# Reading an antibody interface on YukD

An aspartate on one strand of YukD, from Streptococcus intermedius, offers both its charge and its backbone to the antibody Fv studied here. All structures and binding effects below are computed rather than measured.

Target: MRYEKINLTVKYKENYLDIRISNSLTWFCLEKLLYENVVANLSFPLDGQMHLQVKGKNIHIEKSDLLAYYPIGNGDVLEIIS

Starting Fv: VH: EVQLVQSGAEVKKPGASVKVSCKASGYNFSFLFLYWVRQAPGQGLEWIGEIYTLDGDTNFNEKFKSRATLTVDTSTSTAYLELSSLRSEDTAVYYCARLYIMLYWGQGTLVTVSS VL: DIQMTQSPSSLSASVGDRVTITCKASQNINNRLAWFQQKPGKAPKGLIYSASTLESGVPSRFSGSGSGTDFTLTISSLQPEDFATYYCQQYYSTPYTFGQGTKVEIK

Folding the sequences together gives this model.
Amino acid sequence: MRYEKINLTVKYKENYLDIRISNSLTWFCLEKLLYENVVANLSFPLDGQMHLQVKGKNIHIEKSDLLAYYPIGNGDVLEIIS
Amino acid sequence: EVQLVQSGAEVKKPGASVKVSCKASGYNFSFLFLYWVRQAPGQGLEWIGEIYTLDGDTNFNEKFKSRATLTVDTSTSTAYLELSSLRSEDTAVYYCARLYIMLYWGQGTLVTVSS
Amino acid sequence: DIQMTQSPSSLSASVGDRVTITCKASQNINNRLAWFQQKPGKAPKGLIYSASTLESGVPSRFSGSGSGTDFTLTISSLQPEDFATYYCQQYYSTPYTFGQGTKVEIK
């Protein structure tokens, strides 16, 4: 299995952030990192628990899985749903 | 709205260096990938490299790695491409760009290298 | 490096024609393929990303298809404003290489 860094865009409502992350992260770890960075940089309270989905793809996410197990890569958009 | 505004045209002699600026507005500059692409007159597009504004991390086309430097100044929301040891074949329009769902290109900066 | 090869290098067509441009990658790039339009003296404009997803504000006469190594841009009914050069670009891995371009000329 080959791990690599991928460039993604994170969308929450009308807010956009570009991130580069290792696809060796779990979804759980990614959510934690996004929560910390969204709060710190946007000062925008979440309406509830953070949930991620991949824009335009019908993917069921298991939070304990590695990102590398999923068909995501450069240029994909992750939406924060709360 | 995202805008990328580049510095003006430059004329340089072979062996010199050039530094092109790209000022970004309307996007969180701390979390931004910027690409640099060039286009020689009448030619296609050539990817130079990318920079991530948060930490200054870069990736380069190997062709340019020894001569190109990408930097950012977060206080002015400005990214820079510096290309050293210029040759006549470096004559081109240089673009900065952001891609995907908020796709924007700067207006381009003509760099002319002539003896 | 991943090479991107476009066909044809140029073409002439009439208003209303269906135009097809192809792009072939030297290796599997999944769907990490974008299409750009460039008019003389202008910066390129994004049309399509992820092989088939239209950028916001792009007319529906533009469509993209393909995955893996073979990709197609189609203009279903060519308009006068579509006179331009079209480029594909892979963004699967660095360097993010472009095809050599396809010049579309109006007869």
């Amino acid at each position: 299995m080959r791990y690599e860094k991928i460039n993604l865009t994170v969308k929450y409502k009308e807010n956009y952030l570009d991130i580069r992350i290792s696809n060796s992260l779990t979804w759980f770890c990614l959510e934690k990192l996004l929560y910390e960075n969204v709060v710190a940089n946007l000062s925008f309270p979440l309406d509830g628990q953070m949930h991620l989905q991949v824009k335009g793809k019908n993917i069921h996410i298991e939070k304990s899985d590695l990102l590398a197990y999923y068909p995501i890569g450069n240029g994909d958009v992750l939406e924060i749903i709360s | 709205e995202v805008q990328l505004v580049q510095s003006g045209a430059e004329v340089k002699k072979p062996g010199a260096s050039v530094k092109v600026s790209c000022k970004a507005s309307g996007y969180n500059f701390s979390f931004l990938f910027l690409y640099w692409v060039r286009q020689a007159p009448g030619q296609g597009l050539e990817w130079i490299g990318e920079i991530y504004t948060l930490d200054g991390d870069t990736n380069f086309n190997e062709k340019f790695k020894s001569r190109a430097t990408l930097t950012v100044d977060t206080s002015t929301s400005t990214a820079y491409l510096e290309l050293s040891s210029l040759r006549s074949e470096d004559t081109a329009v240089y673009y900065c760009a952001r891609l995907y769902i908020m796709l924007y290109w700067g207006q381009g900066t003509l760099v002319t290298v002539s003896s | 490096d991943i090479q991107m090869t476009q066909s044809p290098s140029s073409l002439s067509a009439s208003v209303g024609d269906r135009v097809t441009i192809t792009c072939k990658a030297s290796q599997n790039i999944n769907n990490r393929l974008a299409w750009f339009q460039q008019k003389p003296g202008k910066a390129p404009k994004g049309l399509i990303y992820s092989a088939s997803t239209l950028e916001s504000g792009v007319p529906s006469r533009f469509s993209g298809s393909g995955s893996g190594t073979d990709f197609t841009l189609t203009i279903s009914s060519l308009q006068p404003e579509d006179f331009a050069t079209y480029y594909c670009q892979q963004y699967y891995s660095t360097p993010y290489t472009f095809g050599q371009g396809t010049k579309v000329e109006i007869k």

Numbering runs sequentially along each chain, not by an antibody scheme. Antibody residues are marked heavy or light, and unmarked residues belong to YukD. Initially, the heavy chain surrounds that aspartate, Asp18, and its neighbours from Tyr16 to Arg20, while the light chain meets the loop from Gly73 to Asp76. Each mutant is compared with the template, the best design so far.

## 1. Heavy 33, light 32 and 92

Q: What would you expect heavy p.Phe33Trp with light p.Arg32Thr and p.Tyr92Phe to do to binding?

A: Probably weaken it greatly, and no reliable pose emerges. In the template, heavy Phe33 lies against Asn7 and Asp18 through Arg20, and light Arg32 pairs with Asp76. Tryptophan may crowd the former site, while threonine cannot form that salt bridge.

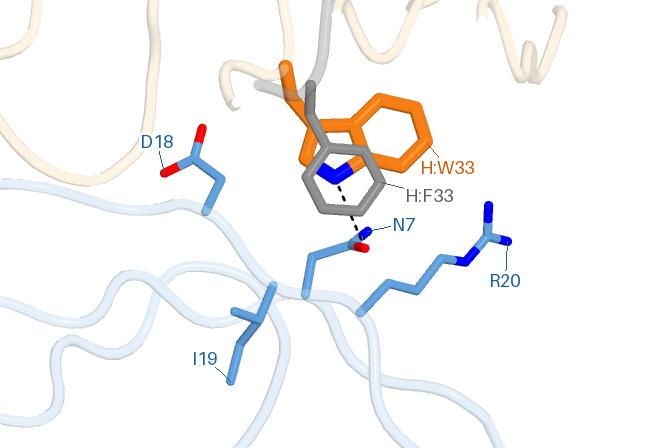
Heavy p.Phe33Trp beside Asn7, Asp18, Ile19 and Arg20, with the old side chain gray, the new one orange and target residues blue. These views use one predicted model apiece and draw its polar contacts as dashes; the text follows the consensus of the predictions, so the two can differ.

## 2. Heavy 27, 31 and 50

Q: How does predicted affinity change with heavy p.Tyr27Thr, p.Phe31Thr and p.Glu50Arg?

A: It falls sharply, with no trustworthy pose. The mutations remove rings that rest on Tyr16, Leu17 and Asp18, and turn Arg20's acidic partner into a potentially repelling base.

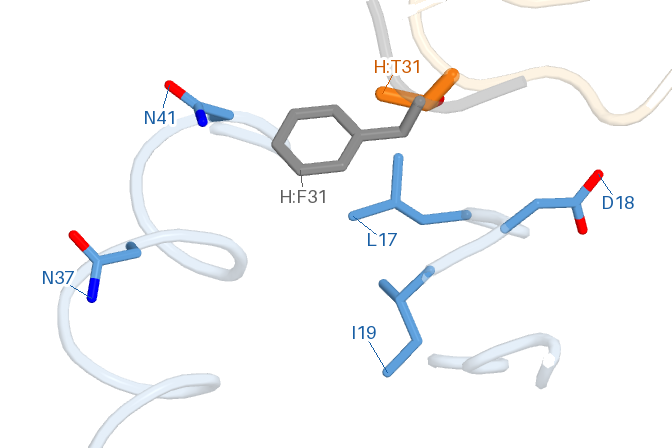
Heavy p.Phe31Thr near Leu17, Asp18 and Asn41.

## 3. Heavy 31 and 33

Q: Are heavy p.Phe31Tyr and p.Phe33Ile predicted to weaken binding?

A: No, they strengthen it, and this mutant becomes the template. In CDR-H1, heavy Tyr31 keeps Leu17, trades Asn41 for Val38 and hydrogen-bonds to the Asn37 backbone, a plausible use of its new hydroxyl. The smaller heavy Ile33 keeps Asn7 and Asp18, while heavy Tyr52 now reaches Arg20 and heavy Asp57 pairs with Lys5. Either mutation could be responsible.

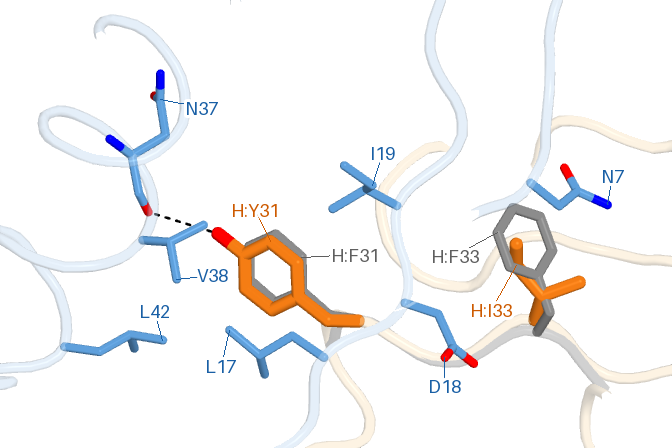
Heavy p.Phe31Tyr and p.Phe33Ile with Asn7, Leu17, Asp18, Asn37 and Val38.

## 4. Heavy 59 and 99

Q: What do heavy p.Asn59Asp and p.Leu99Ser do to modelled binding?

A: They weaken it. Heavy 59 only grazes Arg20 before and after, and heavy 99 loses a marginal touch on Asn7. These contacts hardly explain the decline.

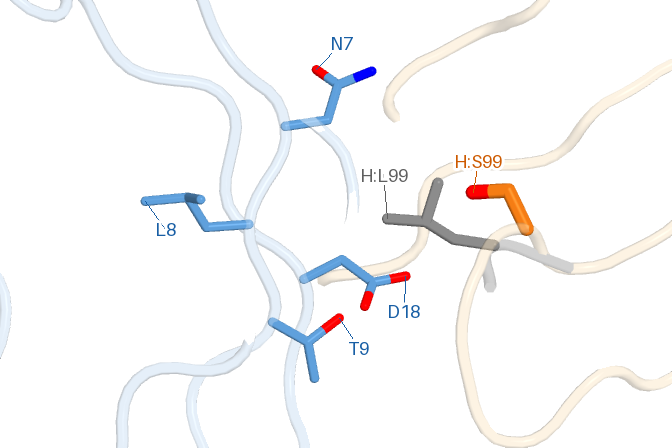
Heavy p.Leu99Ser near Asn7, Thr9 and Asp18.

## 5. Heavy 52 and 102

Q: What would you expect from heavy p.Tyr52Lys with p.Met102Phe?

A: Probably weaker binding. In CDR-H2, heavy Tyr52 covers Asp18 through Arg20 and hydrogen-bonds to the Asp18 backbone, whereas lysine keeps only Ile19. Heavy Phe102 still meets Tyr16, so the lost tyrosine is the likelier cause.

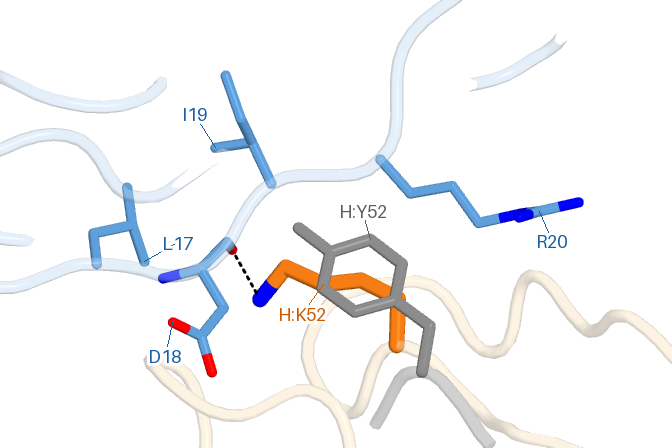
Heavy p.Tyr52Lys beside Asp18, Ile19 and Arg20.

## 6. Heavy 33 and light 32

Q: How does predicted affinity respond to heavy p.Ile33Arg with light p.Arg32His?

A: It drops steeply. Heavy Arg33 gains a hydrogen bond to Asn7 but brings positive charge near Arg20, which loses its salt bridge to heavy Glu50. Repulsion is a plausible cause. Light His32 exchanges the Asp76 salt bridge for hydrogen bonds to Lys57 and Asp76.

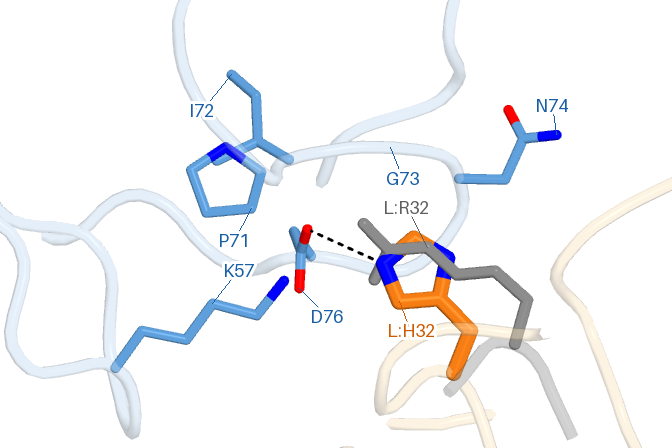
Light p.Arg32His with Lys57, Gly73 and Asp76.

## 7. Heavy 98 and 102

Q: Are heavy p.Arg98Asn and p.Met102Leu predicted to weaken binding?

A: Yes, severely, leaving no dependable pose. In CDR-H3, neutral asparagine cannot replace the salt bridge from heavy Arg98 to Asp18. That seems more disruptive than swapping hydrophobic residues beside Tyr16.

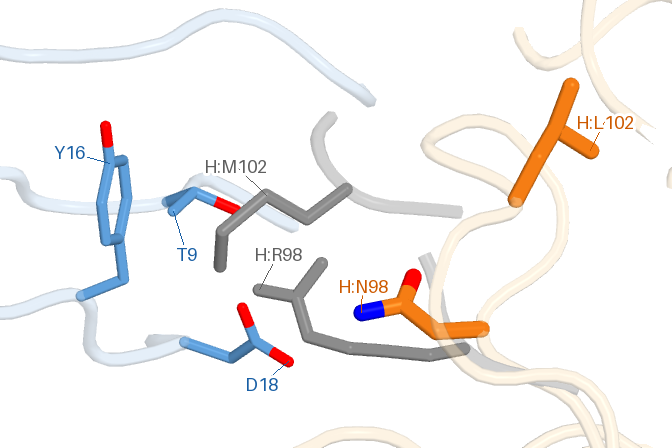
Heavy p.Arg98Asn and p.Met102Leu laid onto the template's pose, with Thr9, Tyr16 and Asp18.

## 8. Heavy 99 and light 32

Q: What do heavy p.Leu99Arg and light p.Arg32His do to computed binding?

A: They weaken it. Heavy Arg99 finds no lasting partner, and heavy Tyr27 loses contacts with Tyr16 and Asp18. Light His32 again hydrogen-bonds to Lys57 and Asp76 in place of the salt bridge, so its own effect remains unclear.

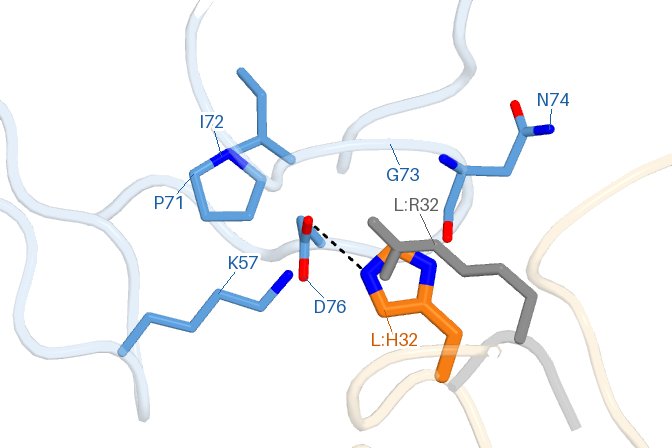
Light p.Arg32His among Lys57, Gly73 and Asp76.

## 9. Heavy 27 and 101, light 32

Q: What would you expect heavy p.Tyr27Phe and p.Ile101Gln with light p.Arg32Tyr to do?

A: Probably strengthen binding, making this the new template. In CDR-L1, light Tyr32 removes a positive charge near Lys57, hydrogen-bonds to Lys57, Asp76 and the Gly73 backbone, and lies against the loop. Heavy Gln101 keeps Val77 and turns a nonpolar contact with Thr9 into a hydrogen bond. Heavy Phe27 gives up tyrosine's hold on Tyr16 through Asp18, which is apparently dispensable here. No single mutation can be credited.

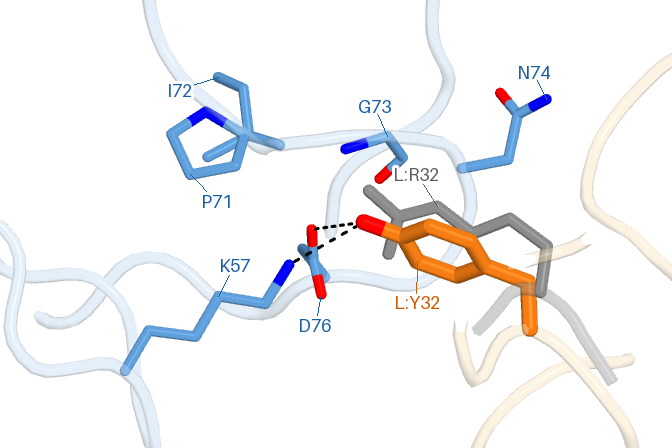
Light p.Arg32Tyr with Lys57, Gly73 and Asp76.

## 10. Heavy 58 and 101

Q: What happens to predicted affinity with heavy p.Thr58Ala and p.Gln101Glu?

A: It holds about steady, and the template stays. Heavy Glu101 loses Thr9 but gains a hydrogen bond to Tyr16 and a salt bridge to Lys55, perhaps an even trade. Heavy Ala58 loses only a faint touch on Arg20.

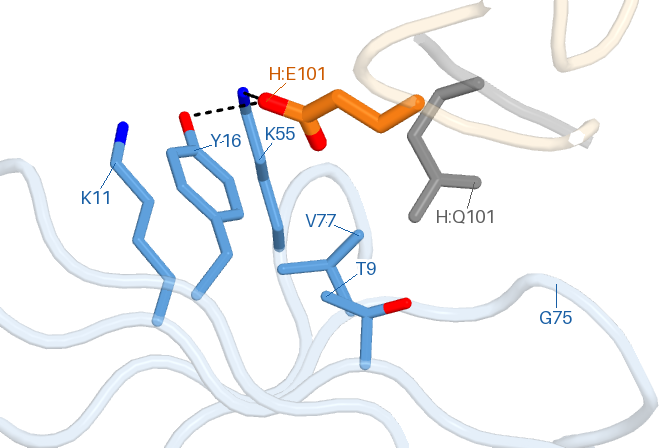
Heavy p.Gln101Glu with Thr9, Tyr16, Lys55 and Val77.

## 11. Heavy 35 and 98

Q: Are heavy p.Tyr35Phe and p.Arg98Asn predicted to weaken binding?

A: Yes, greatly. Without a hydroxyl, heavy Phe35 cannot hydrogen-bond to Asn7. Heavy Asn98 loses Thr9 and offers Asp18 a hydrogen bond instead of a salt bridge, probably a poor substitute.

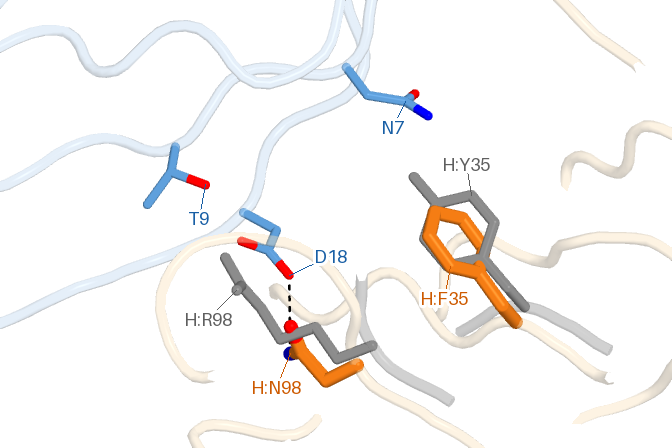
Heavy p.Arg98Asn and p.Tyr35Phe with Asn7, Thr9 and Asp18.

## 12. Heavy 32 and 102

Q: What do heavy p.Leu32Glu and p.Met102Tyr do to modelled binding?

A: They weaken it. Where leucine merely brushes Asp18, heavy Glu32 introduces a like charge that may repel it. Heavy Tyr102 preserves the Tyr16 contact, but heavy Arg98 loses its bond to Thr9.

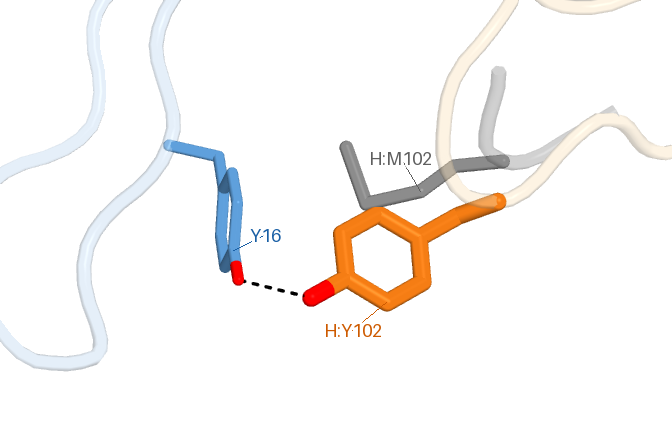
Heavy p.Met102Tyr beside Tyr16.

## 13. Heavy 32 and 59, light 32

Q: What would you expect from heavy p.Leu32Gln and p.Asn59Leu with light p.Tyr32Glu?

A: Probably much weaker binding. Light Glu32 reaches the Asn74 backbone but loses Lys57 and Asp76, and an acid may suit this aspartate-bearing loop poorly. Heavy Gln32 stays peripheral, heavy Leu59 settles against Arg20, and heavy Arg98 again loses Thr9.

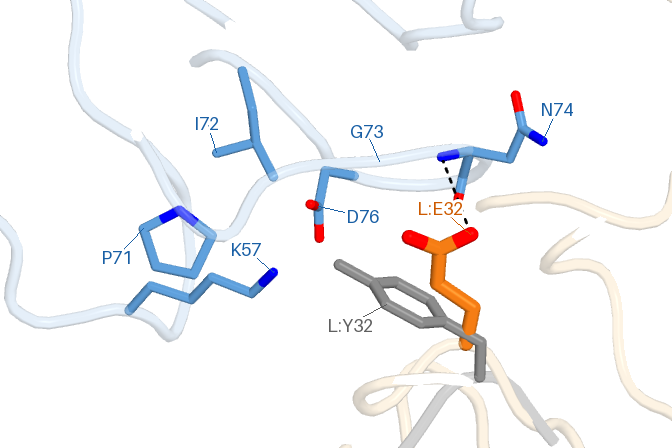
Light p.Tyr32Glu with Lys57, Gly73, Asn74 and Asp76.

## 14. Heavy 32 and 52

Q: How does predicted affinity change with heavy p.Leu32Tyr and p.Tyr52Ile?

A: It falls a long way. Heavy Ile52 keeps only Arg20 and, like lysine earlier, loses the Asp18 backbone bond, suggesting that tyrosine's ring and hydroxyl matter. Heavy Tyr32 makes little contact, while heavy Tyr31 and heavy Arg98 lose their bonds to Asn37 and Thr9, respectively.

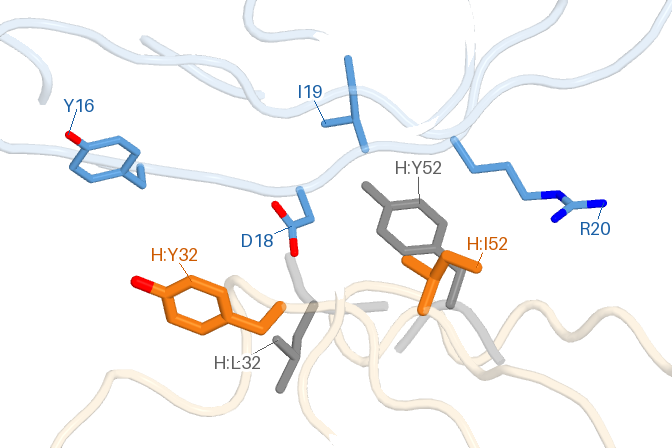
Heavy p.Tyr52Ile and p.Leu32Tyr with Tyr16, Asp18, Ile19 and Arg20.

## 15. Heavy 32 and 100, light 32

Q: Are heavy p.Leu32Ile and p.Tyr100His with light p.Tyr32Ala predicted to weaken binding?

A: Yes. Heavy Tyr100 spans Asn7, Asn74 and Gly75, but histidine holds none of them, and light Ala32 lets go of the loop. Both replacements may be too short. Heavy Ile32 still only skims Asp18.

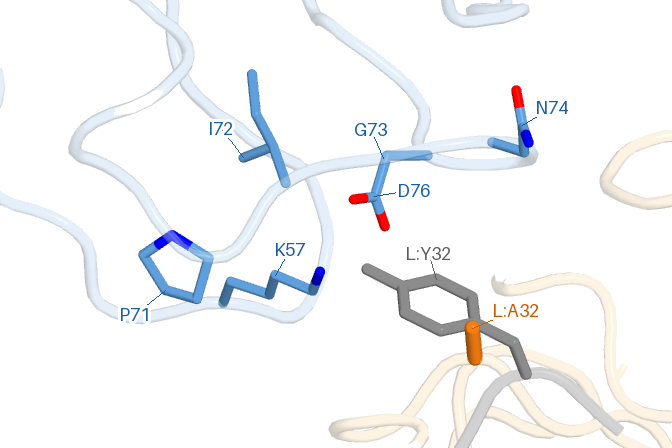
Light p.Tyr32Ala near Lys57, Gly73 and Asp76.

## 16. Heavy 98 and 101

Q: What do heavy p.Arg98Tyr and p.Gln101Tyr do to computed binding?

A: They weaken it. Heavy Tyr98 touches and hydrogen-bonds to Asp18, and heavy Tyr101 rests on Thr9 and Tyr16. The rings apparently cannot repay the lost salt bridge and hydrogen bonds to Thr9.

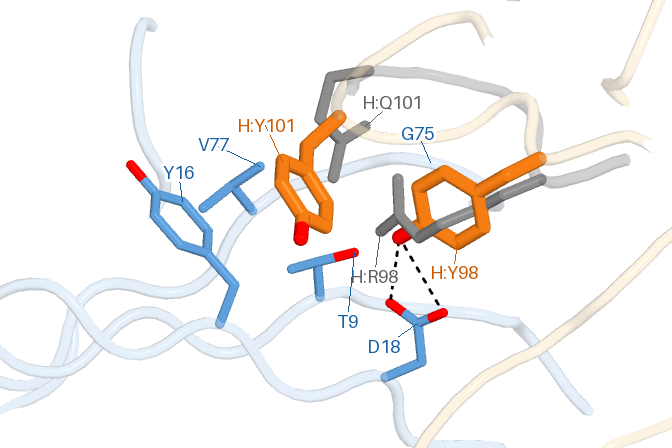
Heavy p.Gln101Tyr and p.Arg98Tyr with Thr9, Tyr16, Asp18 and Val77.

## 17. Heavy 35, 57 and 100

Q: What would you expect heavy p.Tyr35Trp, p.Asp57Asn and p.Tyr100Asp to do?

A: Probably weaken binding drastically, and no credible pose results. The mutations remove tyrosines that hydrogen-bond to Asn7 and neutralize the partner of Lys5 and Arg20. Any of these could contribute.

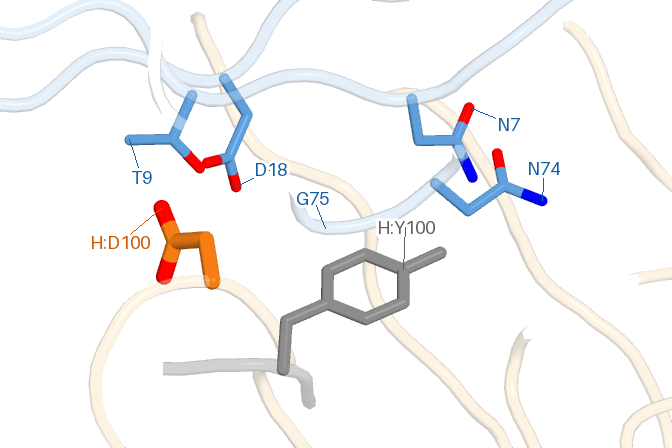
Heavy p.Tyr100Asp laid onto the template's pose, with Asn7, Asn74 and Gly75.

## What YukD asks of a binder

The best design is mutant 9, carrying heavy p.Tyr27Phe, p.Phe31Tyr, p.Phe33Ile and p.Ile101Gln with light p.Arg32Tyr. It is predicted to bind far better than the start, through a confidently modelled interface.

Its sequence: VH: EVQLVQSGAEVKKPGASVKVSCKASGFNFSYLILYWVRQAPGQGLEWIGEIYTLDGDTNFNEKFKSRATLTVDTSTSTAYLELSSLRSEDTAVYYCARLYQMLYWGQGTLVTVSS VL: DIQMTQSPSSLSASVGDRVTITCKASQNINNYLAWFQQKPGKAPKGLIYSASTLESGVPSRFSGSGSGTDFTLTISSLQPEDFATYYCQQYYSTPYTFGQGTKVEIK

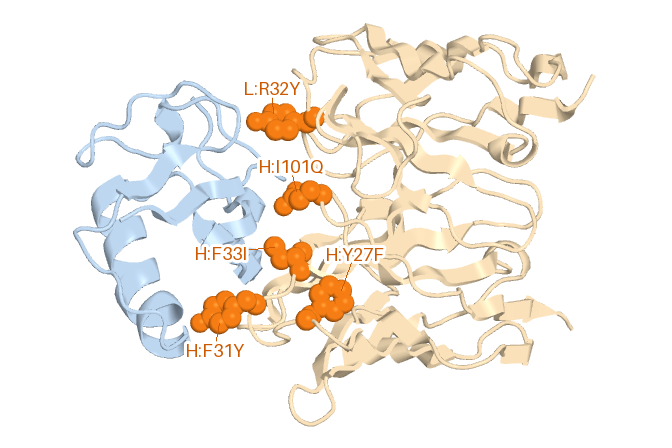
The whole final complex, with YukD pale blue, the Fv pale orange and side chains that differ from the start as orange spheres.

The predictions favor complementary charges along the strand: heavy Arg98 for Asp18, and heavy Glu50 and Asp57 for Arg20, the latter also reaching Lys5. Between them, they favor a compact hydrophobic residue such as isoleucine at heavy 33, with methionine at heavy 102 against Tyr16.

They also favor tyrosines, which can both pack and hydrogen-bond: heavy 31 by Leu17 and Asn37, heavy 52 along Asp18 through Arg20, heavy 35 and 100 at Asn7, and light 32 at Lys57 and Asp76. Heavy 101 accepts glutamine or glutamate.

The predictions disfavor positive charge near Arg20, acids near Asp18 or Asp76, and losing heavy Arg98 or those tyrosines. Because every mutant combines mutations, each preference remains an inference.